# Side-chain choices for a minibinder against acyl-CoA hydrolase

The binder covers a surface of acyl-CoA hydrolase made of β-strands, flanking helices and connecting loops, where hydrophobic side chains lie among charged groups and exposed backbone.

Target sequence: MSQQQVEKKSMSESKSIKAKQVFPQDTNHHHTMFGGSLMANIDEIAAITAMKHANAQVVTASTDSVDFLRPIKTGDITSYEAMVSYAGTSSMEICVQIIIEDVLNKERHLAALSFLTFVALDDDGKPVQVPKVYPETKVEKWFYESAPKRVQRRKDRREESKSTLDFLSNAQNIEEV

The minibinder has 63 residues, forming two helices, a linking loop and a C-terminal tail.

Starting sequence: MKTKRQLEVEEFIAGVRQVQSTLFEIMGKFPMEEFQENFPLFQKLQDLGVRELLRKYKIKEEI

Computed backbone of the complex, before any changes:
């Protein structure tokens, strides 16, 4: 019987922000950023946010979605803003917003949105309980309240993938000369 | 001084990072729209790599 409530953290407490300028090596010959380069930056800041929330080492369990809303071009100033949008027992959903900052005109444009799932592990590779989250802002509340549908969708996708891989493994094991 | 198990967990985490890094490199040359169209393939390959690493290092996934 627990004598204490599970620890809770505001979604703002673990929030991480990273700004980067887009350099030519991250862009194609049309001067737009490669999707893989974007995803690498997303995963990096998402891992930092997950580690800050869990106070433990973490591993990416899945990349649940990515939405590209506008091209990101060479020279653009981008901001990656990551927050924990859902916390299970040892898992965390991280929401990453990618924003193009037009600093000269003081404009901000959402360029991409991604959700990822991380799991916290101890030194023995066992799952570690993570704090729950609570929203404070209107945006945080929206992502927090919409999380159950995203959680169900990734459970469904994982079960479909597992069924496919299990079938292929058994087909390989069953085949005789 | 790290135990054998602690080293294995570190290898697991590094392995997952390597799966992701390799996928980002292979698919990273796509324009964003083409990457978006192929995102389900990326997810399946990532899921496969993570699943095999979980099995290899005997780490239970609860998601």
């Amino acid at each position: 019987m627990s004598q204490q409530q599970v620890e809770k953290k505001s979604m703002s407490e673990s929030k991480s922000i990273k700004a980067k300028q887009v350099f030519p090596q991250d862009t194609n010959h049309h001067h737009t950023m490669f999707g893989g380069s974007l995803m690498a930056n997303i995963d990096e800041i998402a891992a930092i946010t997950a580690m800050k929330h869990a106070n433990a080492q973490v591993v990416t369990a899945s990349t649940d979605s990515v939405d590209f809303l506008r091209p990101i071009k060479t020279g653009d100033i981008t901001s990656y803003e990551a927050m924990v949008s859902y916390a299970g027992t040892s898992s965390m959903e991280i929401c990453v917003q990618i924003i193009i900052e037009d600093v000269l005109n003081k404009e901000r444009h959402l360029a991409a949105l991604s959700f990822l799932t991380f799991v916290a592990l101890d030194d023995d590779g066992k799952p570690v309980q993570v704090p729950k989250v609570y929203p404070e802002t209107k945006v945080e509340k929206w992502f927090y309240e919409s999380a159950p549908k995203r959680v169900q969708r990734r459970k469904d996708r994982r079960e479909e993938s597992k069924s496919t891989l299990d079938f292929l493994s058994n087909a390989q094991n069953i085949e005789e000369v | 001084m790290k135990t054998k198990r602690q080293l294995e967990v570190e290898e697991f985490i590094a392995g997952v990072r390597q799966v992701q890094s390799t996928l980002f490199e292979i698919m990273g040359k796509f324009p964003m729209e083409e990457f978006q169209e192929n995102f389900p393939l990326f997810q399946k390959l990532q899921d496969l790599g993570v699943r095999e690493l979980l099995r290899k290092y005997k780490i239970k996934e609860e998601i």

Every structure and binding outcome here is predicted by computation; none has been measured. Each variant is compared with the parent sequence, meaning the best design up to that point.

## Lysine in place of Arg51

Problem: What happens when one positive side chain replaces another in the binder's second helix?

Solution: Lysine is expected to leave affinity about the same. Arginine rests against target Leu165, whereas lysine hardly reaches it, suggesting that this contact contributes little. Arg51 stays.

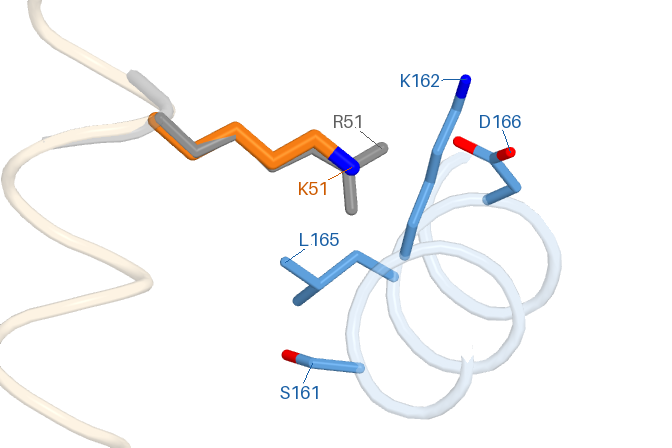
Lysine (orange) in place of binder Arg51 (gray), with target Ser161, Lys162, Leu165 and Asp166 (blue). Each close-up shows one of several predicted models, with close polar atoms joined by dashes; a bond that most other predictions lack is treated as absent in the text.

## Serine in place of Pro31

Problem: How does serine compare with proline in the loop between the binder's helices?

Solution: Serine brings a predicted gain and is carried forward. Proline grazes target Asn28, and serine only brushes Asn28 and Gly35, so direct contacts do not explain the result. Removing proline's ring may let the loop settle more comfortably.

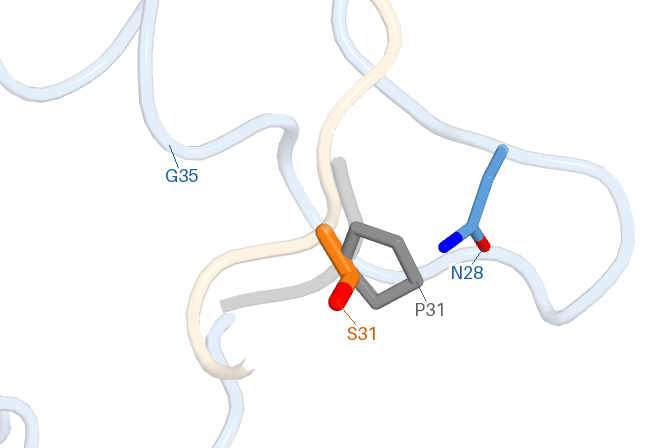
Serine in place of binder Pro31, with target Asn28 and Gly35.

## Lysine in place of Arg51, alongside Ser31

Problem: With Ser31 in the parent sequence, how does lysine at position 51 fare?

Solution: Predicted binding is again essentially unchanged, and arginine remains. As before, the shorter lysine gives up most of the contact with target Leu165 at no evident cost.

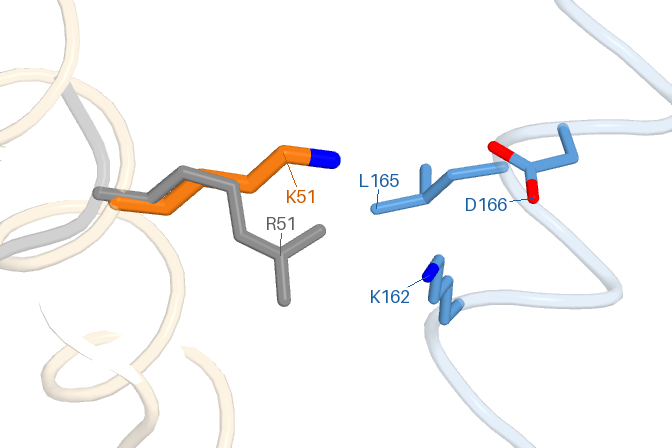
Lysine in place of binder Arg51, with target Lys162, Leu165 and Asp166.

## Arginine in place of Ile13

Problem: What does a long, charged side chain do at this hydrophobic position in the first helix?

Solution: Arginine is expected to enhance affinity and joins the parent sequence. Isoleucine lies against target Gln57 and Val59. Arginine keeps the Gln57 contact and hydrogen-bonds to the backbone of target Leu121 and Asp122. Its reach and its hydrogen-bond donors probably suit the carbonyl oxygens of this loop.

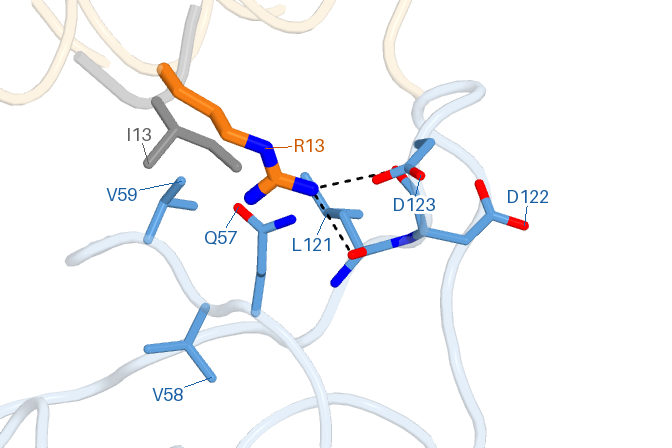
Arginine in place of binder Ile13, with target Gln57, Val59, Leu121 and Asp122.

## Tyrosine in place of Phe24

Problem: Does adding a hydroxyl to this ring in the first helix matter?

Solution: Tyrosine makes a comparable predicted binder, so Phe24 stays. Both rings sit against target Met39 and Ala40, and tyrosine also meets Asp43 on the same target helix, with no apparent benefit.

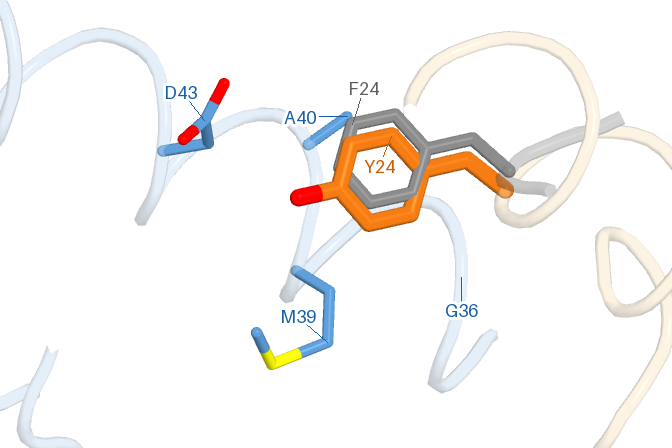
Tyrosine in place of binder Phe24, with target Gly36, Met39, Ala40 and Asp43.

## Asparagine in place of Gln20

Problem: What follows from shortening this amide side chain in the first helix?

Solution: Asparagine has little predicted effect and is not adopted. Glutamine hydrogen-bonds to target Asp43 and Thr60, while asparagine reaches only Thr60. Binder Arg13 gains contact with target Val59 and a salt bridge to Asp123, which may compensate.

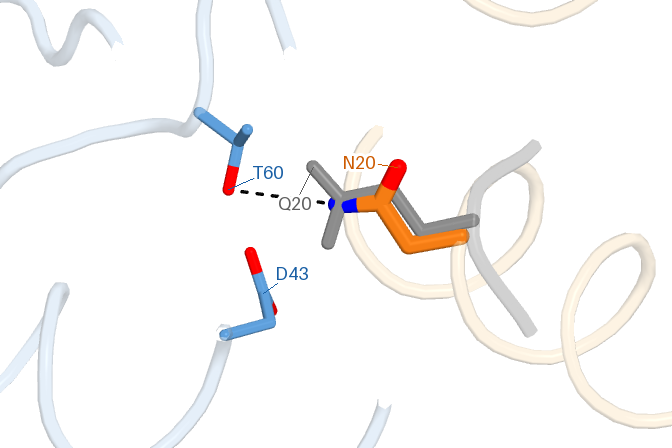
Asparagine in place of binder Gln20, with target Asp43 and Thr60.

## Aspartate in place of Ile63

Problem: How does a small acid fare at the binder's C-terminus?

Solution: With aspartate, expected affinity holds roughly level, and Ile63 stays. Isoleucine leans on target Arg158. Aspartate instead lies against target Gly88 and Thr89, hydrogen-bonding to Ser91 and the backbone of Thr89 and Ser90. These bonds may merely repay the cost of shedding water.

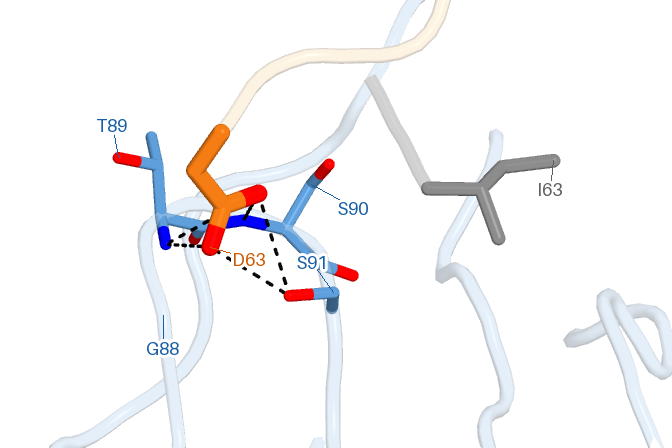
Aspartate in place of binder Ile63, with target Gly88 through Ser91 and the old binder overlaid on the new pose.

## Arginine in place of Gln6

Problem: What comes of adding a positive charge early in the first helix?

Solution: Arginine is expected neither to help nor to hurt, and Gln6 is retained. Both touch target Asp123, and arginine adds a salt bridge to Asp124. Water competes for charged groups, which may explain the lack of benefit.

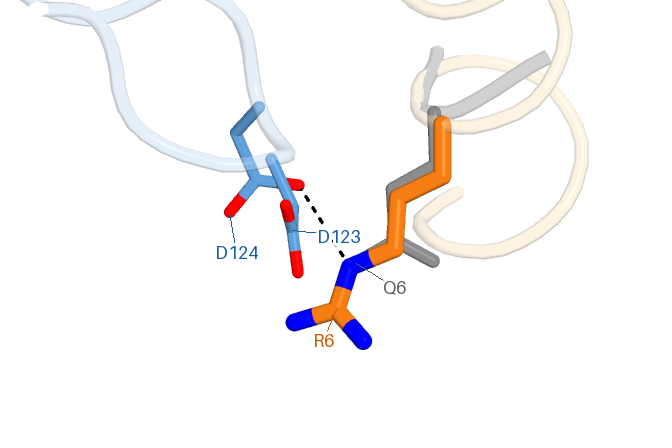
Arginine in place of binder Gln6, with target Asp123 and Asp124.

## Tryptophan in place of Lys29

Problem: Does a large aromatic side chain suit the binder's linking loop?

Solution: Tryptophan leaves predicted binding much as it was, so lysine stays. Lysine lies along target Phe34, while tryptophan only skims it. Nearby aromatic rings do not necessarily stack.

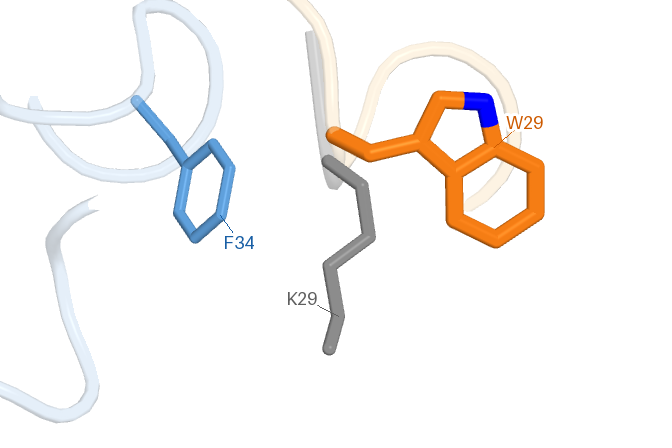
Tryptophan in place of binder Lys29, with target Phe34.

## Histidine in place of Ile63

Problem: What does a polar ring do at the tip of the tail?

Solution: Histidine gives no clear predicted change and is set aside. Contact with target Arg158 gives way to a hydrogen bond from the residue's own backbone to target Ser91, an interaction that does not require the ring.

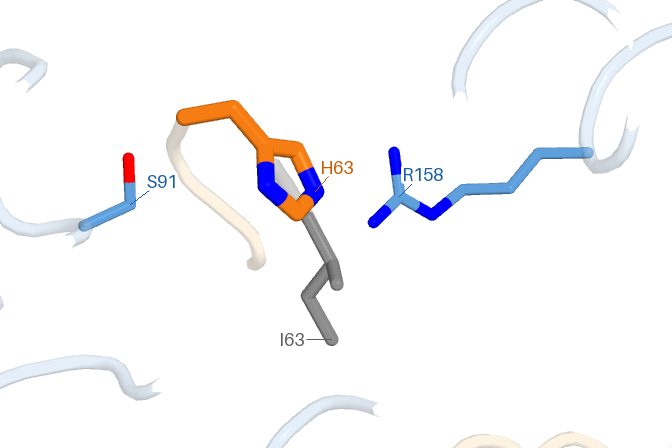
Histidine in place of binder Ile63, with target Ser91 and Arg158 and the old binder overlaid on the new pose.

## Tyrosine in place of Phe12

Problem: How does this position in the first helix respond to a more polar ring?

Solution: Tyrosine is expected to bind about equally well, and Phe12 remains. Either ring covers target Val59 and Leu121, so the hydroxyl seems tolerated without adding anything useful.

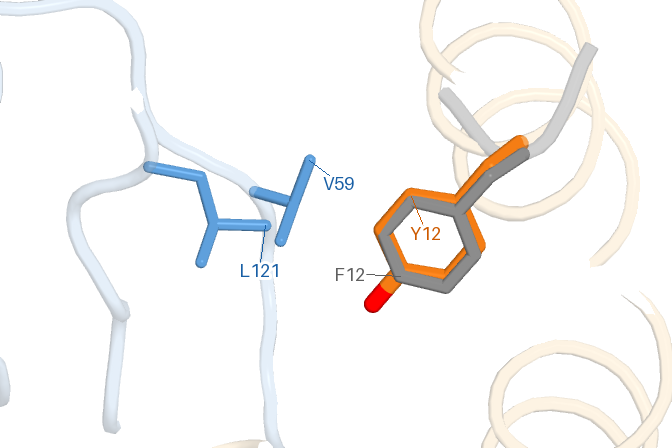
Tyrosine in place of binder Phe12, with target Val59 and Leu121.

## Tryptophan in place of Arg51

Problem: What if aromatic bulk replaces charge in the second helix?

Solution: Tryptophan is predicted to be roughly neutral, leaving the parent sequence unchanged. It rests on target Lys162 and Leu165 just as arginine does here, and its larger surface finds no new partner.

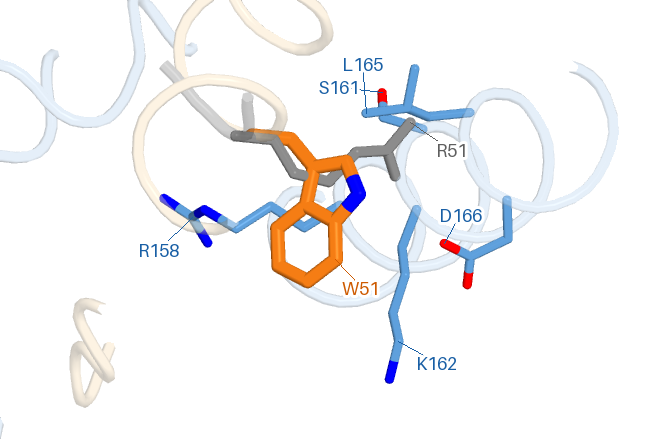
Tryptophan in place of binder Arg51, with target Arg158, Lys162, Leu165 and Asp166.

## Methionine in place of Phe24

Problem: Can a flexible hydrophobic chain stand in for this ring in the first helix?

Solution: Methionine gives similar predicted affinity and is not carried forward. It preserves the contacts with target Met39 and Ala40, suggesting that this patch accepts nonpolar bulk whether or not it is aromatic.

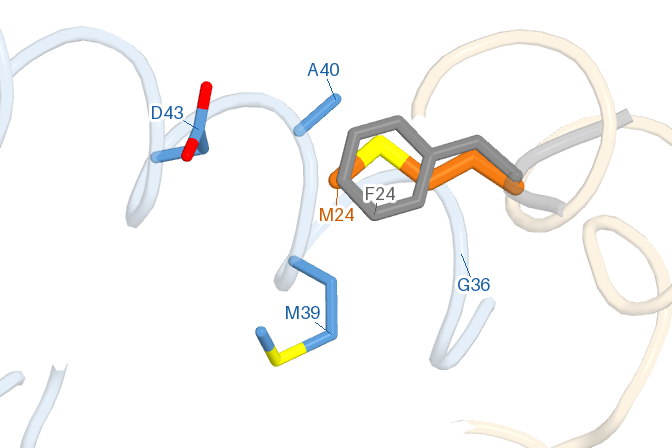
Methionine in place of binder Phe24, with target Gly36, Met39, Ala40 and Asp43.

## Alanine in place of Phe39

Problem: What happens when a methyl group replaces this ring in the second helix?

Solution: Alanine is expected to reduce affinity, so Phe39 stays. Phenylalanine lies along the target strand from Thr63 through Val66, whereas alanine makes no lasting contact. The broad ring probably covers strand surface that a methyl group cannot reach.

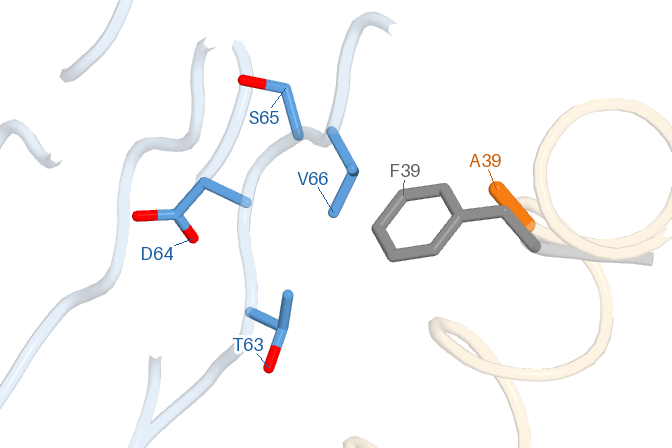
Alanine in place of binder Phe39, with target Thr63, Asp64, Ser65 and Val66.

## Glutamate in place of Ile63

Problem: How does a longer acid fare at the C-terminus?

Solution: Glutamate is on a par with isoleucine in predicted binding, and Ile63 is kept. Like histidine, it trades contact with target Arg158 for a hydrogen bond from its backbone to target Ser91. The tail's tip appears to have several comparable resting places.

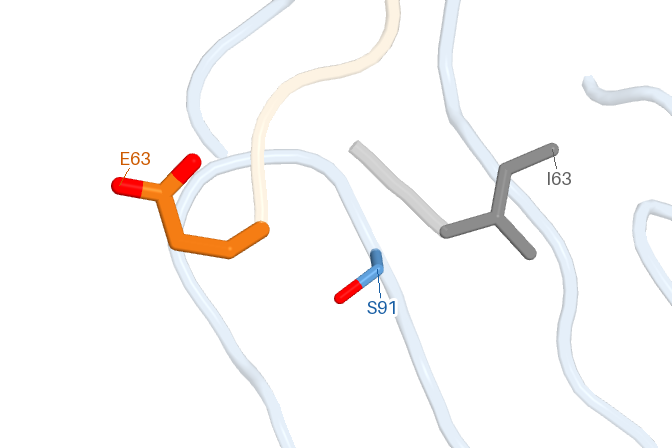
Glutamate in place of binder Ile63, with target Ser91 and the old binder overlaid on the new pose.

## Tryptophan in place of Glu61

Problem: What follows when a large ring replaces an acid within the tail?

Solution: Tryptophan makes a better predicted binder and enters the parent sequence. Glutamate hydrogen-bonds to target Ser90 and touches Val119. Tryptophan gives up that bond but spreads across target Val59, Ala61, Val119 and Leu121. Burying this hydrophobic patch, which is poorly matched to a carboxylate, plausibly accounts for the gain.

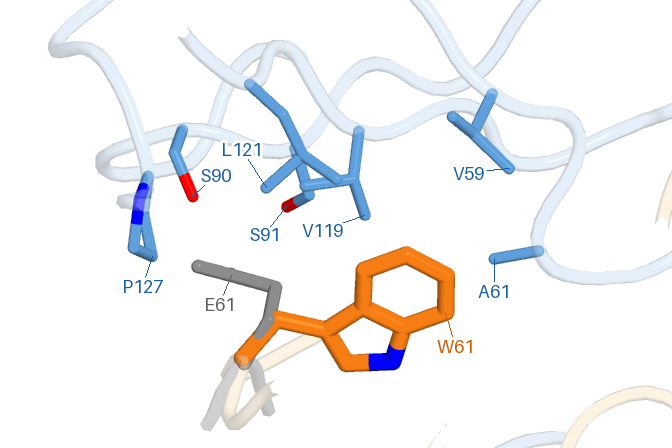
Tryptophan in place of binder Glu61, with target Val59, Ala61, Ser90, Val119 and Leu121.

## Glutamine in place of Arg51

Problem: With Trp61 present, what does an uncharged amide do here in the second helix?

Solution: Glutamine leaves expected affinity about level, so arginine stays. Arginine now forms a salt bridge with target Asp166. Glutamine loses it, keeps contact with target Lys162 and Leu165, and adds Ser161. A new salt bridge between binder Lys44 and target Glu160 may offset the loss.

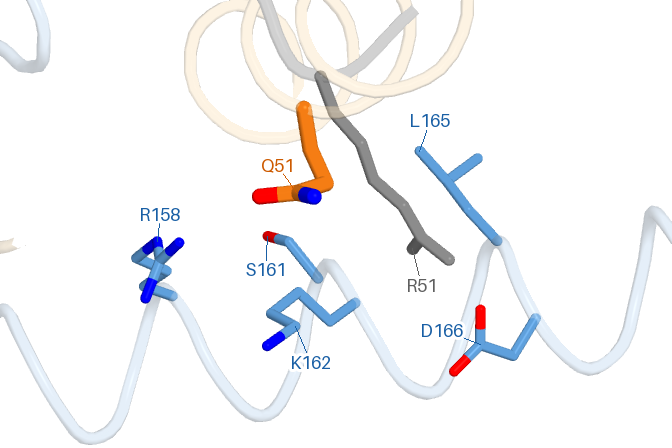
Glutamine in place of binder Arg51, with target Ser161, Lys162, Leu165 and Asp166.

## Tyrosine in place of Ile59

Problem: How does an aromatic ring compare with a branched side chain at this tail position?

Solution: Tyrosine brings a large predicted loss, and Ile59 stays. Isoleucine only grazes target Leu121 and Gly125. Tyrosine presses against Gly125, while binder Arg13 loses its hydrogen bonds to the backbone of target Leu121 and Asp122. The ring may crowd this loop and displace the arginine.

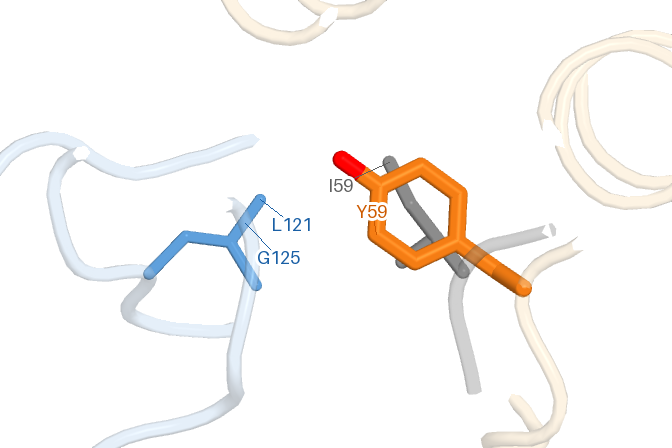
Tyrosine in place of binder Ile59, with target Leu121 and Gly125.

## Leucine in place of Phe12

Problem: Can a smaller hydrophobic side chain stand in for this ring in the first helix?

Solution: Leucine is expected to hurt binding and is not adopted. It loses the ring's contact with target Val59 and scarcely reaches Leu121. Since tyrosine is tolerated here, the size and flat face of an aromatic ring probably matter.

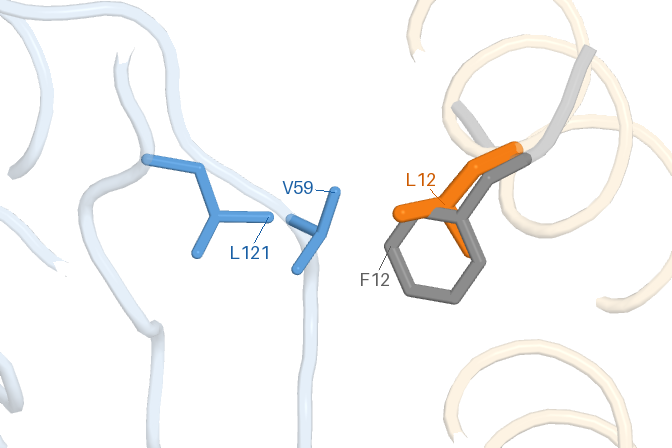
Leucine in place of binder Phe12, with target Val59 and Leu121.

## The resulting design and the target's preferences

The best design has serine in place of Pro31, arginine in place of Ile13 and tryptophan in place of Glu61. It is a far better predicted binder than the start, and its interface is modelled with confidence.

Final sequence: MKTKRQLEVEEFRAGVRQVQSTLFEIMGKFSMEEFQENFPLFQKLQDLGVRELLRKYKIKWEI

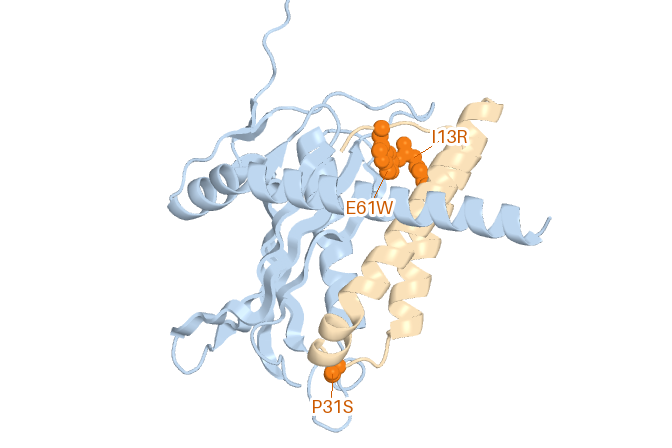
The final complex, with the target pale blue, the binder pale orange and binder Arg13, Ser31 and Trp61 as orange spheres.

The predictions favor broad aromatic side chains over the target's strands: binder Phe39 along target Thr63 through Val66, and binder Phe12 (or tyrosine) and Trp61 on the hydrophobic patch around target Val59 and Leu121. They also favor binder Arg13 reaching the backbone of target Leu121 and Asp122, and serine over proline at binder position 31.

Binder Met32 and Phe35 add nonpolar contact around target Phe68, while binder Gln36, Gln43 and Gln46 hydrogen-bond to the target's strand backbone, although no variant tests these residues. Binder positions 6, 20, 24, 29, 51 and 63 accept the replacements tried, and extra polar contacts there bring no clear predicted gain.

The predictions argue against shrinking the rings at binder positions 12 and 39, and most strongly against tyrosine at position 59, where added bulk appears to disrupt the hydrogen bonds between binder Arg13 and the target's loop.